Redesigning a minibinder for an acyl-CoA thioesterase

The target is an acyl-CoA thioesterase from Haloarculaceae, or possibly one domain of it: MFDDTEFRYETELQVRVRDLDHMGHVNNAMYATYMEQARTDYFGDVLNVGLDDLEMAVVSSHIEFKRQVRYGGGLTVQVRVPQLGRTSFPLEYRFLDDGEAAATARTVQVSLDSENDTACPLPDLWRMSIVEHEDLSEEDGTVAES

The starting binder has 72 residues: DDDDDDDDFKRVLRVRFAADDDTFSEAYRFLASVIKELLRRLGARVLSFSIRRWMDDDGRPLFVINVRLLYR

Backbone model:
Amino acid sequence: MFDDTEFRYETELQVRVRDLDHMGHVNNAMYATYMEQARTDYFGDVLNVGLDDLEMAVVSSHIEFKRQVRYGGGLTVQVRVPQLGRTSFPLEYRFLDDGEAAATARTVQVSLDSENDTACPLPDLWRMSIVEHEDLSEEDGTVAES
Amino acid sequence: DDDDDDDDFKRVLRVRFAADDDTFSEAYRFLASVIKELLRRLGARVLSFSIRRWMDDDGRPLFVINVRLLYR
Repeated sequence: MFDDTEFRYETELQVRVRDLDHMGHVNNAMYATYMEQARTDYFGDVLNVGLDDLEMAVVSSHIEFKRQVRYGGGLTVQVRVPQLGRTSFPLEYRFLDDGEAAATARTVQVSLDSENDTACPLPDLWRMSIVEHEDLSEEDGTVAES
Repeated sequence: DDDDDDDDFKRVLRVRFAADDDTFSEAYRFLASVIKELLRRLGARVLSFSIRRWMDDDGRPLFVINVRLLYR
């Protein structure tokens, strides 16, 4: 899915023995944990926002597997934001096992106003930091949600 | 245009899961148990999965889970 896509952010994931199935491969469901960690790392590094300050909810998650990952190799994940909506935005993930694509994924998050339990516009700081980091075009980075 | 392999044994498992709390963690834990059982019983290879958050008519969280499988 993202074979020719440029990713500007990557982080390393720790694969633990507990993550493995009977065959010595990473259990596919563990990628949910890996995506959560990658998302947390992205927000911390790109936005300087910690978990306690994030008011958002994941509303969808999709992953496609290309090959199995074994214990002992490094697993890295590349993360990007391809565009921003008014209240939501996707994250795209490419998981690399020793430089080879092992899986690709996409999540969609919605910014929340926890006082009203409703979707709200992305904080201006989030938008500005993501636009700068991702080098988004005006159309991809501005409020043009349908 | 879809140019991937059209395997005769592709299946999609679709499950609706009503969570007690509105957390993807519950949905992922349920999915993990399903994937483990499918691998054990059928030897199925998981090609992809998705989880989508939804609200039922009563305002309770509902997750729709799709799993695409390949087996012989």

The site is a target strand, V58 to F65, and a neighbouring helical surface that includes A29, A32, E36 and R39. The binder's second strand pairs with the target strand through backbone hydrogen bonds from L47, F49, I51 and R53. On the binder's first helix, F24 lies across target V58 to S61, while Y28 touches target A32 and hydrogen-bonds to S61. All structures and outcomes here are model predictions, and experiments might show something different.

The first design combines F24M, I51L and R52L. Its predicted binding is indistinguishable from that of the parent, meaning the best design so far. M24 keeps target V58 and V59 but loses S60 and S61, and L51 keeps its backbone bond. L52 now rests on target S60 and F49 reaches target N28 and A29, so gains may offset losses. The parent stays.

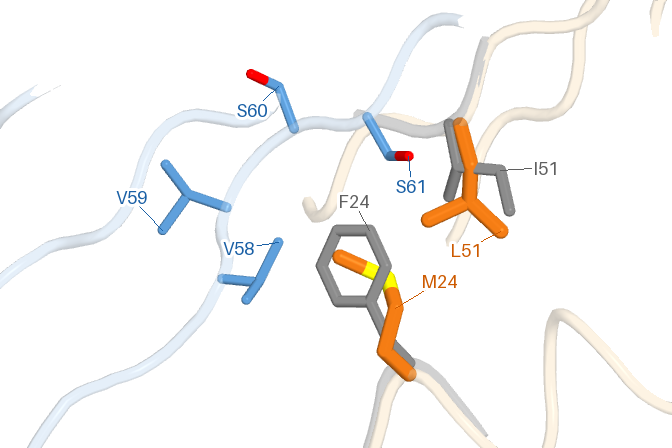
F24M and I51L beside target V58 to S61, with old side chains gray, new ones orange and target residues blue. In every panel, a dashed line is a polar contact in that particular model; the discussion ignores those that don't recur across predictions.

F24Y, A32L and F49M yield a binder expected to grip less firmly. In the parent, both phenylalanines lie on the target strand, with F49 against I63 and F65. Disturbing these rings may be the cost, but the design has no reliable pose and no single change can be blamed.

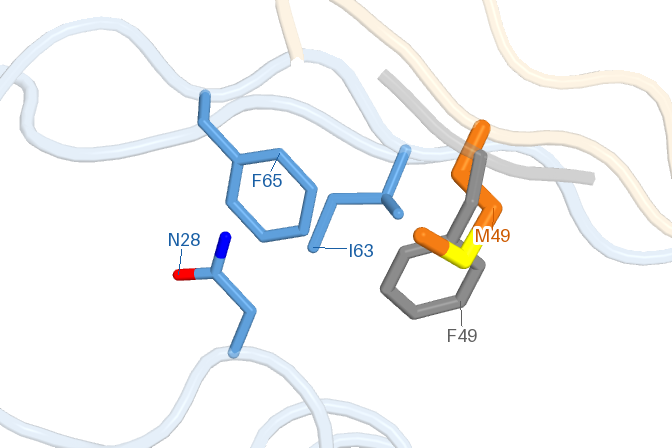
F49M near target N28, I63 and F65.

For R45Q, L47I and S50Q, the computed outlook is likely negative. Originally R45 has no lasting contact, L47 bonds to the backbone of target F65, and S50 sits against target H62. The new binder cannot be placed with confidence, leaving the cause open.

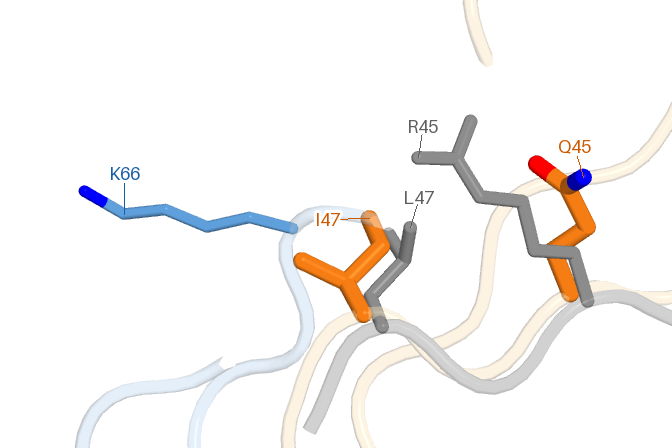
L47I and R45Q, with target K66.

L47I alone is set against the parent, and its predicted binding is about equal. The bond to target F65 survives, as it uses only backbone atoms. This points to the glutamines, or the combination, for the previous loss. L47I is not kept.

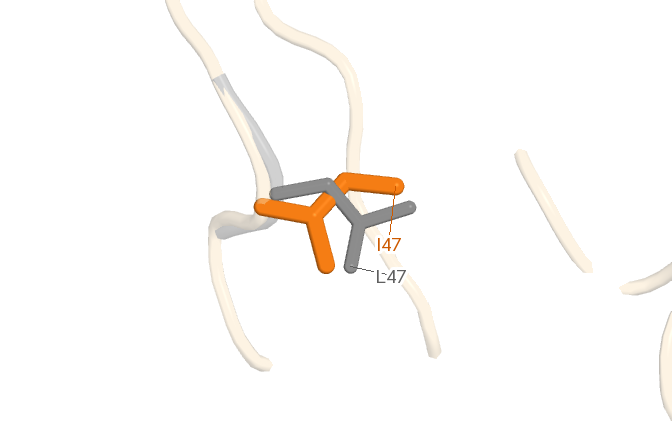
L47I, with no target residue near enough to draw.

S48T, I51L and R52E give a far weaker modelled grip. The parent's S48 rests on target E64, and its R52 only grazes target V59 and S60. Crowding at position 48 or the charge reversal at 52 could be responsible, but there is no dependable pose to inspect.

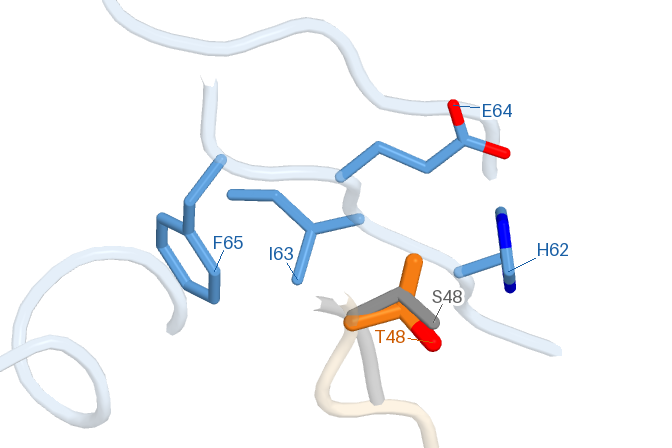
S48T laid onto the parent's pose, beside target H62 to F65.

R53Y has a likely negative binding forecast. Arginine both lies against target V59 and bonds to its backbone, whereas with tyrosine the binder's placement becomes uncertain. A stiff ring may fit this end of the strand less well than a flexible chain.

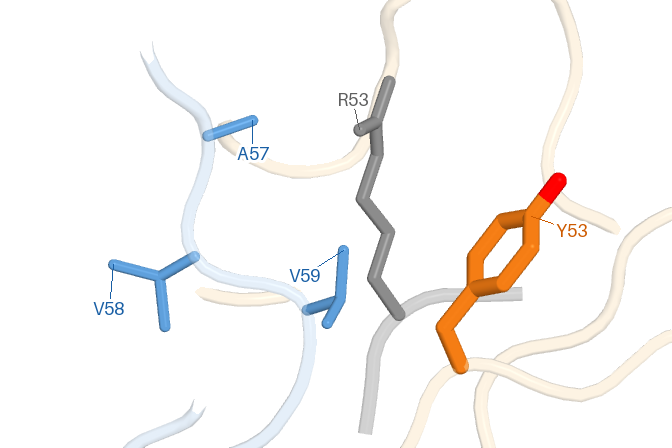
R53Y beside target A57, V58 and V59.

With S48H, I51H and R53F, predicted binding is far inferior. All three put rings on the pairing strand, where the parent meets target E64, S61 and V59. No clear pose emerges, perhaps because the new shapes together disrupt the pairing.

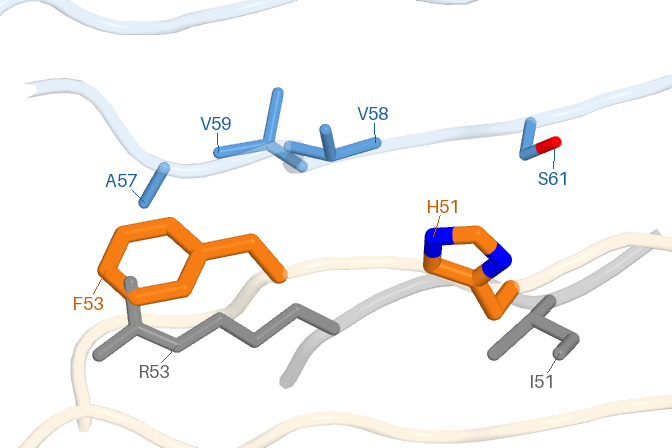
I51H and R53F near target A57, V58, V59 and S61.

A32I, S50A and R53E yield a binder expected to hold far less firmly. Alanine removes a hydroxyl beside target H62, glutamate reverses the charge beside target V59, and isoleucine adds bulk near target A29. Without a trustworthy pose, the contacts cannot say which matters.

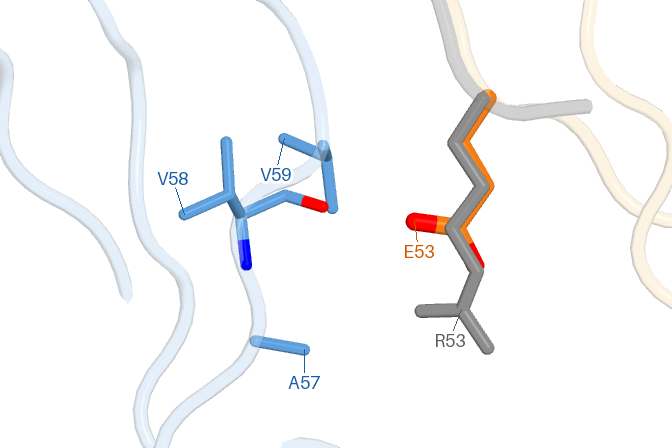
R53E laid onto the parent's pose, near target A57, V58 and V59.

For Y28E, the computed outlook is likely positive. Glutamate keeps the contact with target A32 and trades the hydrogen bond to S61 for a salt bridge with R39, although it also approaches the like-charged target E36. A smaller polar side chain seems to suit this spot better than a ring. This design becomes the parent.

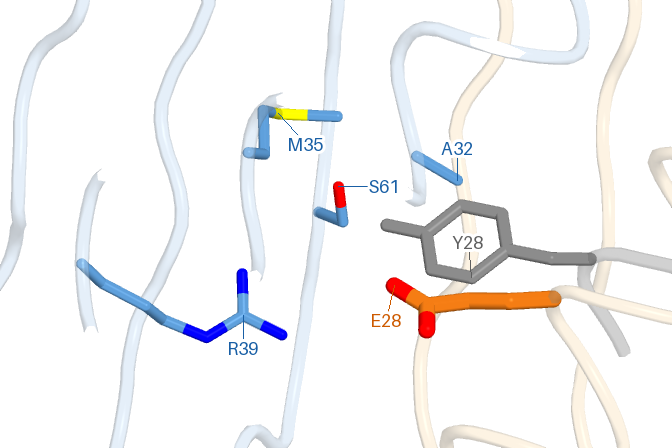
Y28E among target A32, M35, R39 and S61.

S48T alone is set against the new parent, and its predicted binding is far inferior. Serine rests on target E64, but the threonine design has no reliable pose. Threonine adds just a methyl group, so space here may be tight. That fits the large losses in both earlier designs that changed S48.

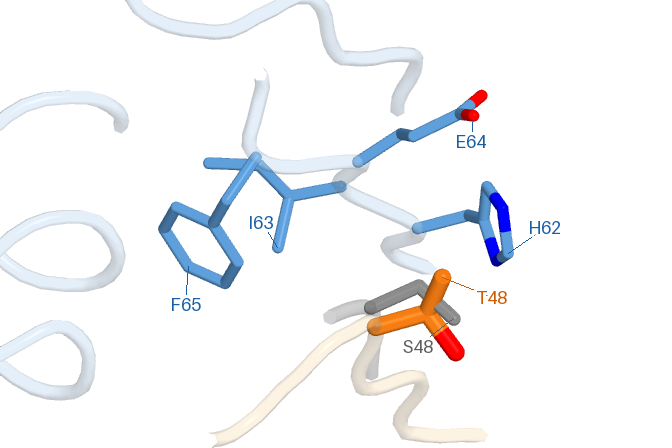
S48T beside target H62, I63, E64 and F65.

R53K yields a binder modelled to grip about as firmly as the parent. Lysine preserves both contacts with target V59, suggesting that either long, positive side chain will serve. Elsewhere, F49 loses touch with target M35 and E28 loses its bridge to target R39, so that bridge may not be essential. R53 stays.

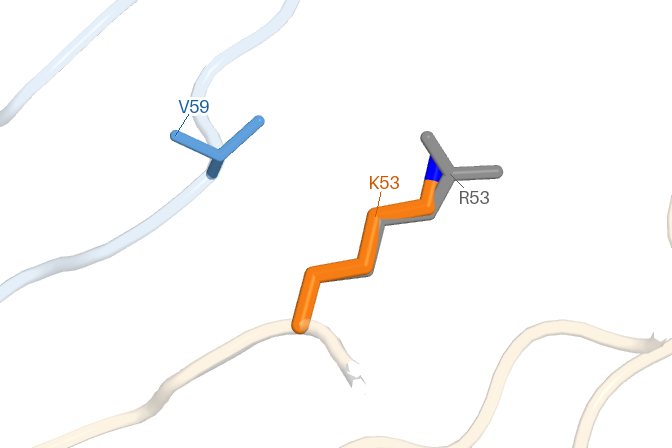
R53K beside target V59.

The forecast for S25K is likely negative. Serine only brushes target E36, whereas lysine forms a salt bridge with it. However, E28 loses its bridge to target R39, along with its unfavorable closeness to E36, and V46 loses a backbone hydrogen bond to target N28. The new charge pair apparently does not pay for the rearrangement around it.

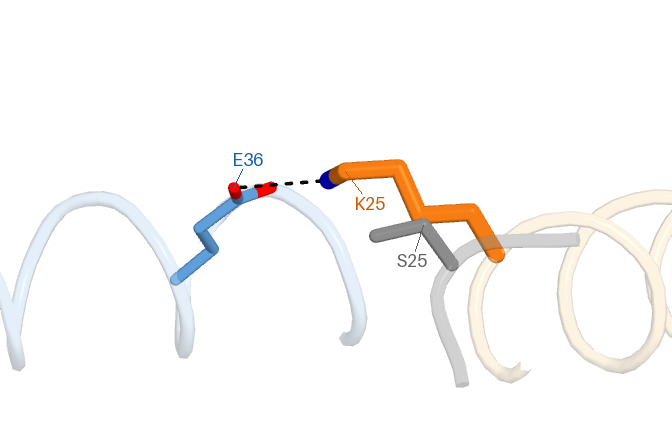
S25K beside target E36.

K36V, L39A and V46I together give superior predicted binding. Where K36 hardly reached target N27, V36 sits on N28 and A29. A39 gives up leucine's contacts with target D21 and H22, and I46 stays on target F65 but loses the bond to N28.

The pose also shifts. E28 swaps its bridge to target R39 for a hydrogen bond to S61 and is no longer close to E36. S50 gains a hydrogen bond to target H62, and binder A32 replaces I35 against target A29. The benefit may come from this overall reseating, and no one change can take the credit. All three carry forward.

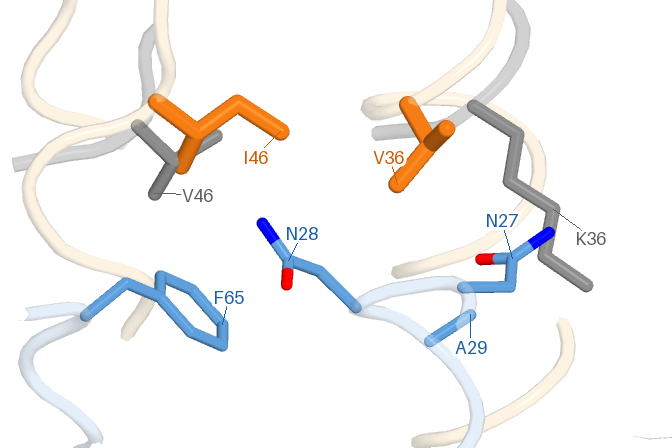
K36V and V46I near target N27, N28, A29 and F65, with the old binder laid onto the new pose.

E28Y, which restores the starting residue, yields a binder expected to grip less firmly. Tyrosine touches target A32, M35 and S61, but lacks glutamate's hydrogen bond to S61. Glutamate is therefore preferred even without a salt bridge, perhaps for its smaller size and polar tip, and it stays.

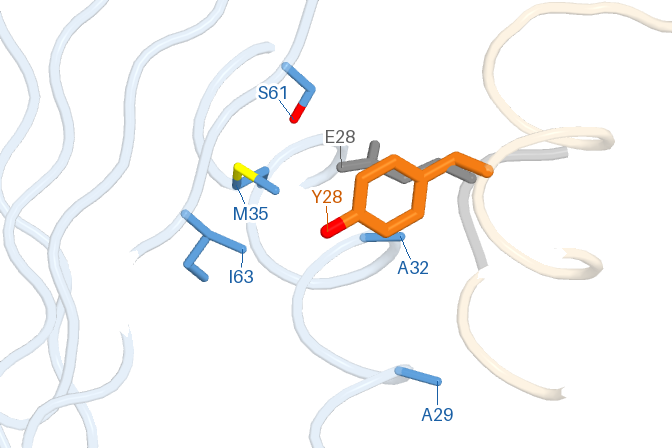
E28Y among target A29, A32, M35, S61 and I63.

For S50H, the computed outlook is likely neutral. Histidine still leans on target H62 but loses the hydrogen bond, while F49 gains contact with target F65. The two effects may cancel, and S50 is retained.

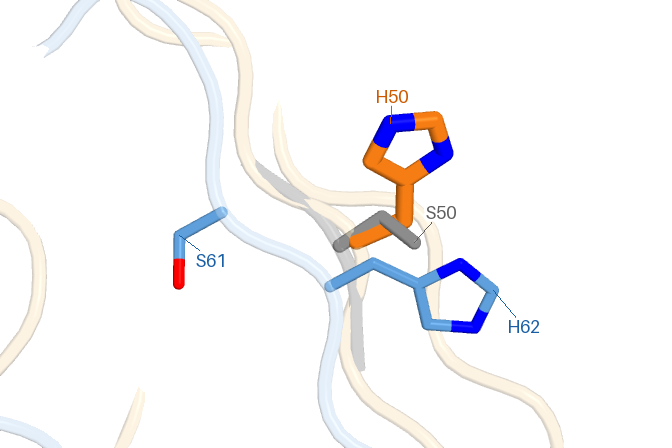
S50H beside target S61 and H62.

Binder A32L is set against the parent, and its predicted binding is superior. Alanine touches only target A29, while leucine also reaches F65, plausibly filling a hydrophobic gap between the target's helix and strand. The change is kept. It appeared earlier in a weaker design with F24Y and F49M, where those partners or the different parent may have hidden its value.

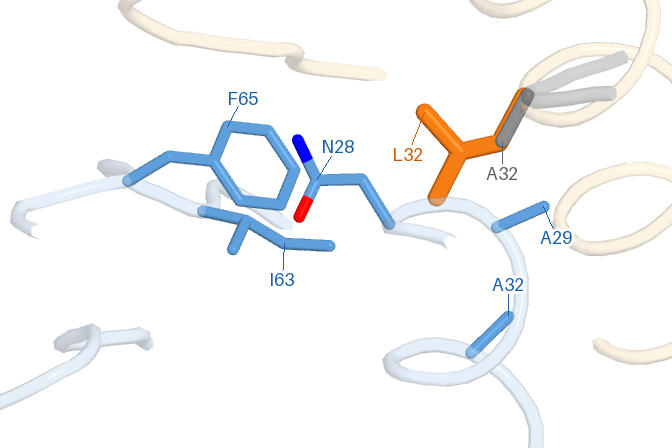
Binder A32L among target N28, A29, A32, I63 and F65.

This design is the best overall, and is predicted to bind far better than the start, with a confidently modelled interface. It carries Y28E, A32L, K36V, L39A and V46I: DDDDDDDDFKRVLRVRFAADDDTFSEAERFLLSVIVELARRLGARILSFSIRRWMDDDGRPLFVINVRLLYR

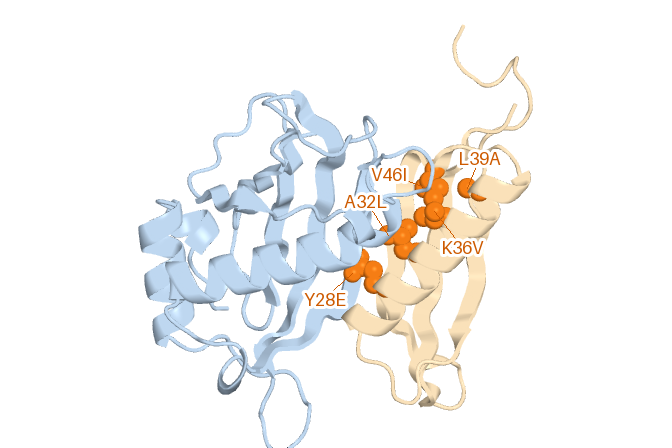
The final complex, with the target pale blue, the binder pale orange and side chains that differ from the start as orange spheres.

The predictions favor a binder strand whose positions 47, 49, 51 and 53 pair with the backbone of target F65, I63, S61 and V59. Along it, they favor a small serine at 48 and a long, positive arginine or lysine at 53, while position 50 accepts serine or histidine against target H62. The best design also retains F24 and F49, though neither is tested alone.

On the binder's helix, the predictions favor glutamate at 28 near target S61, and leucine at 32 spanning target A29 and F65. Hydrophobic V36 and I46 with a small A39 are supported as a set. The changes to avoid are threonine at 48, tyrosine at 28 or 53, and lysine at 25, even though that lysine makes a salt bridge.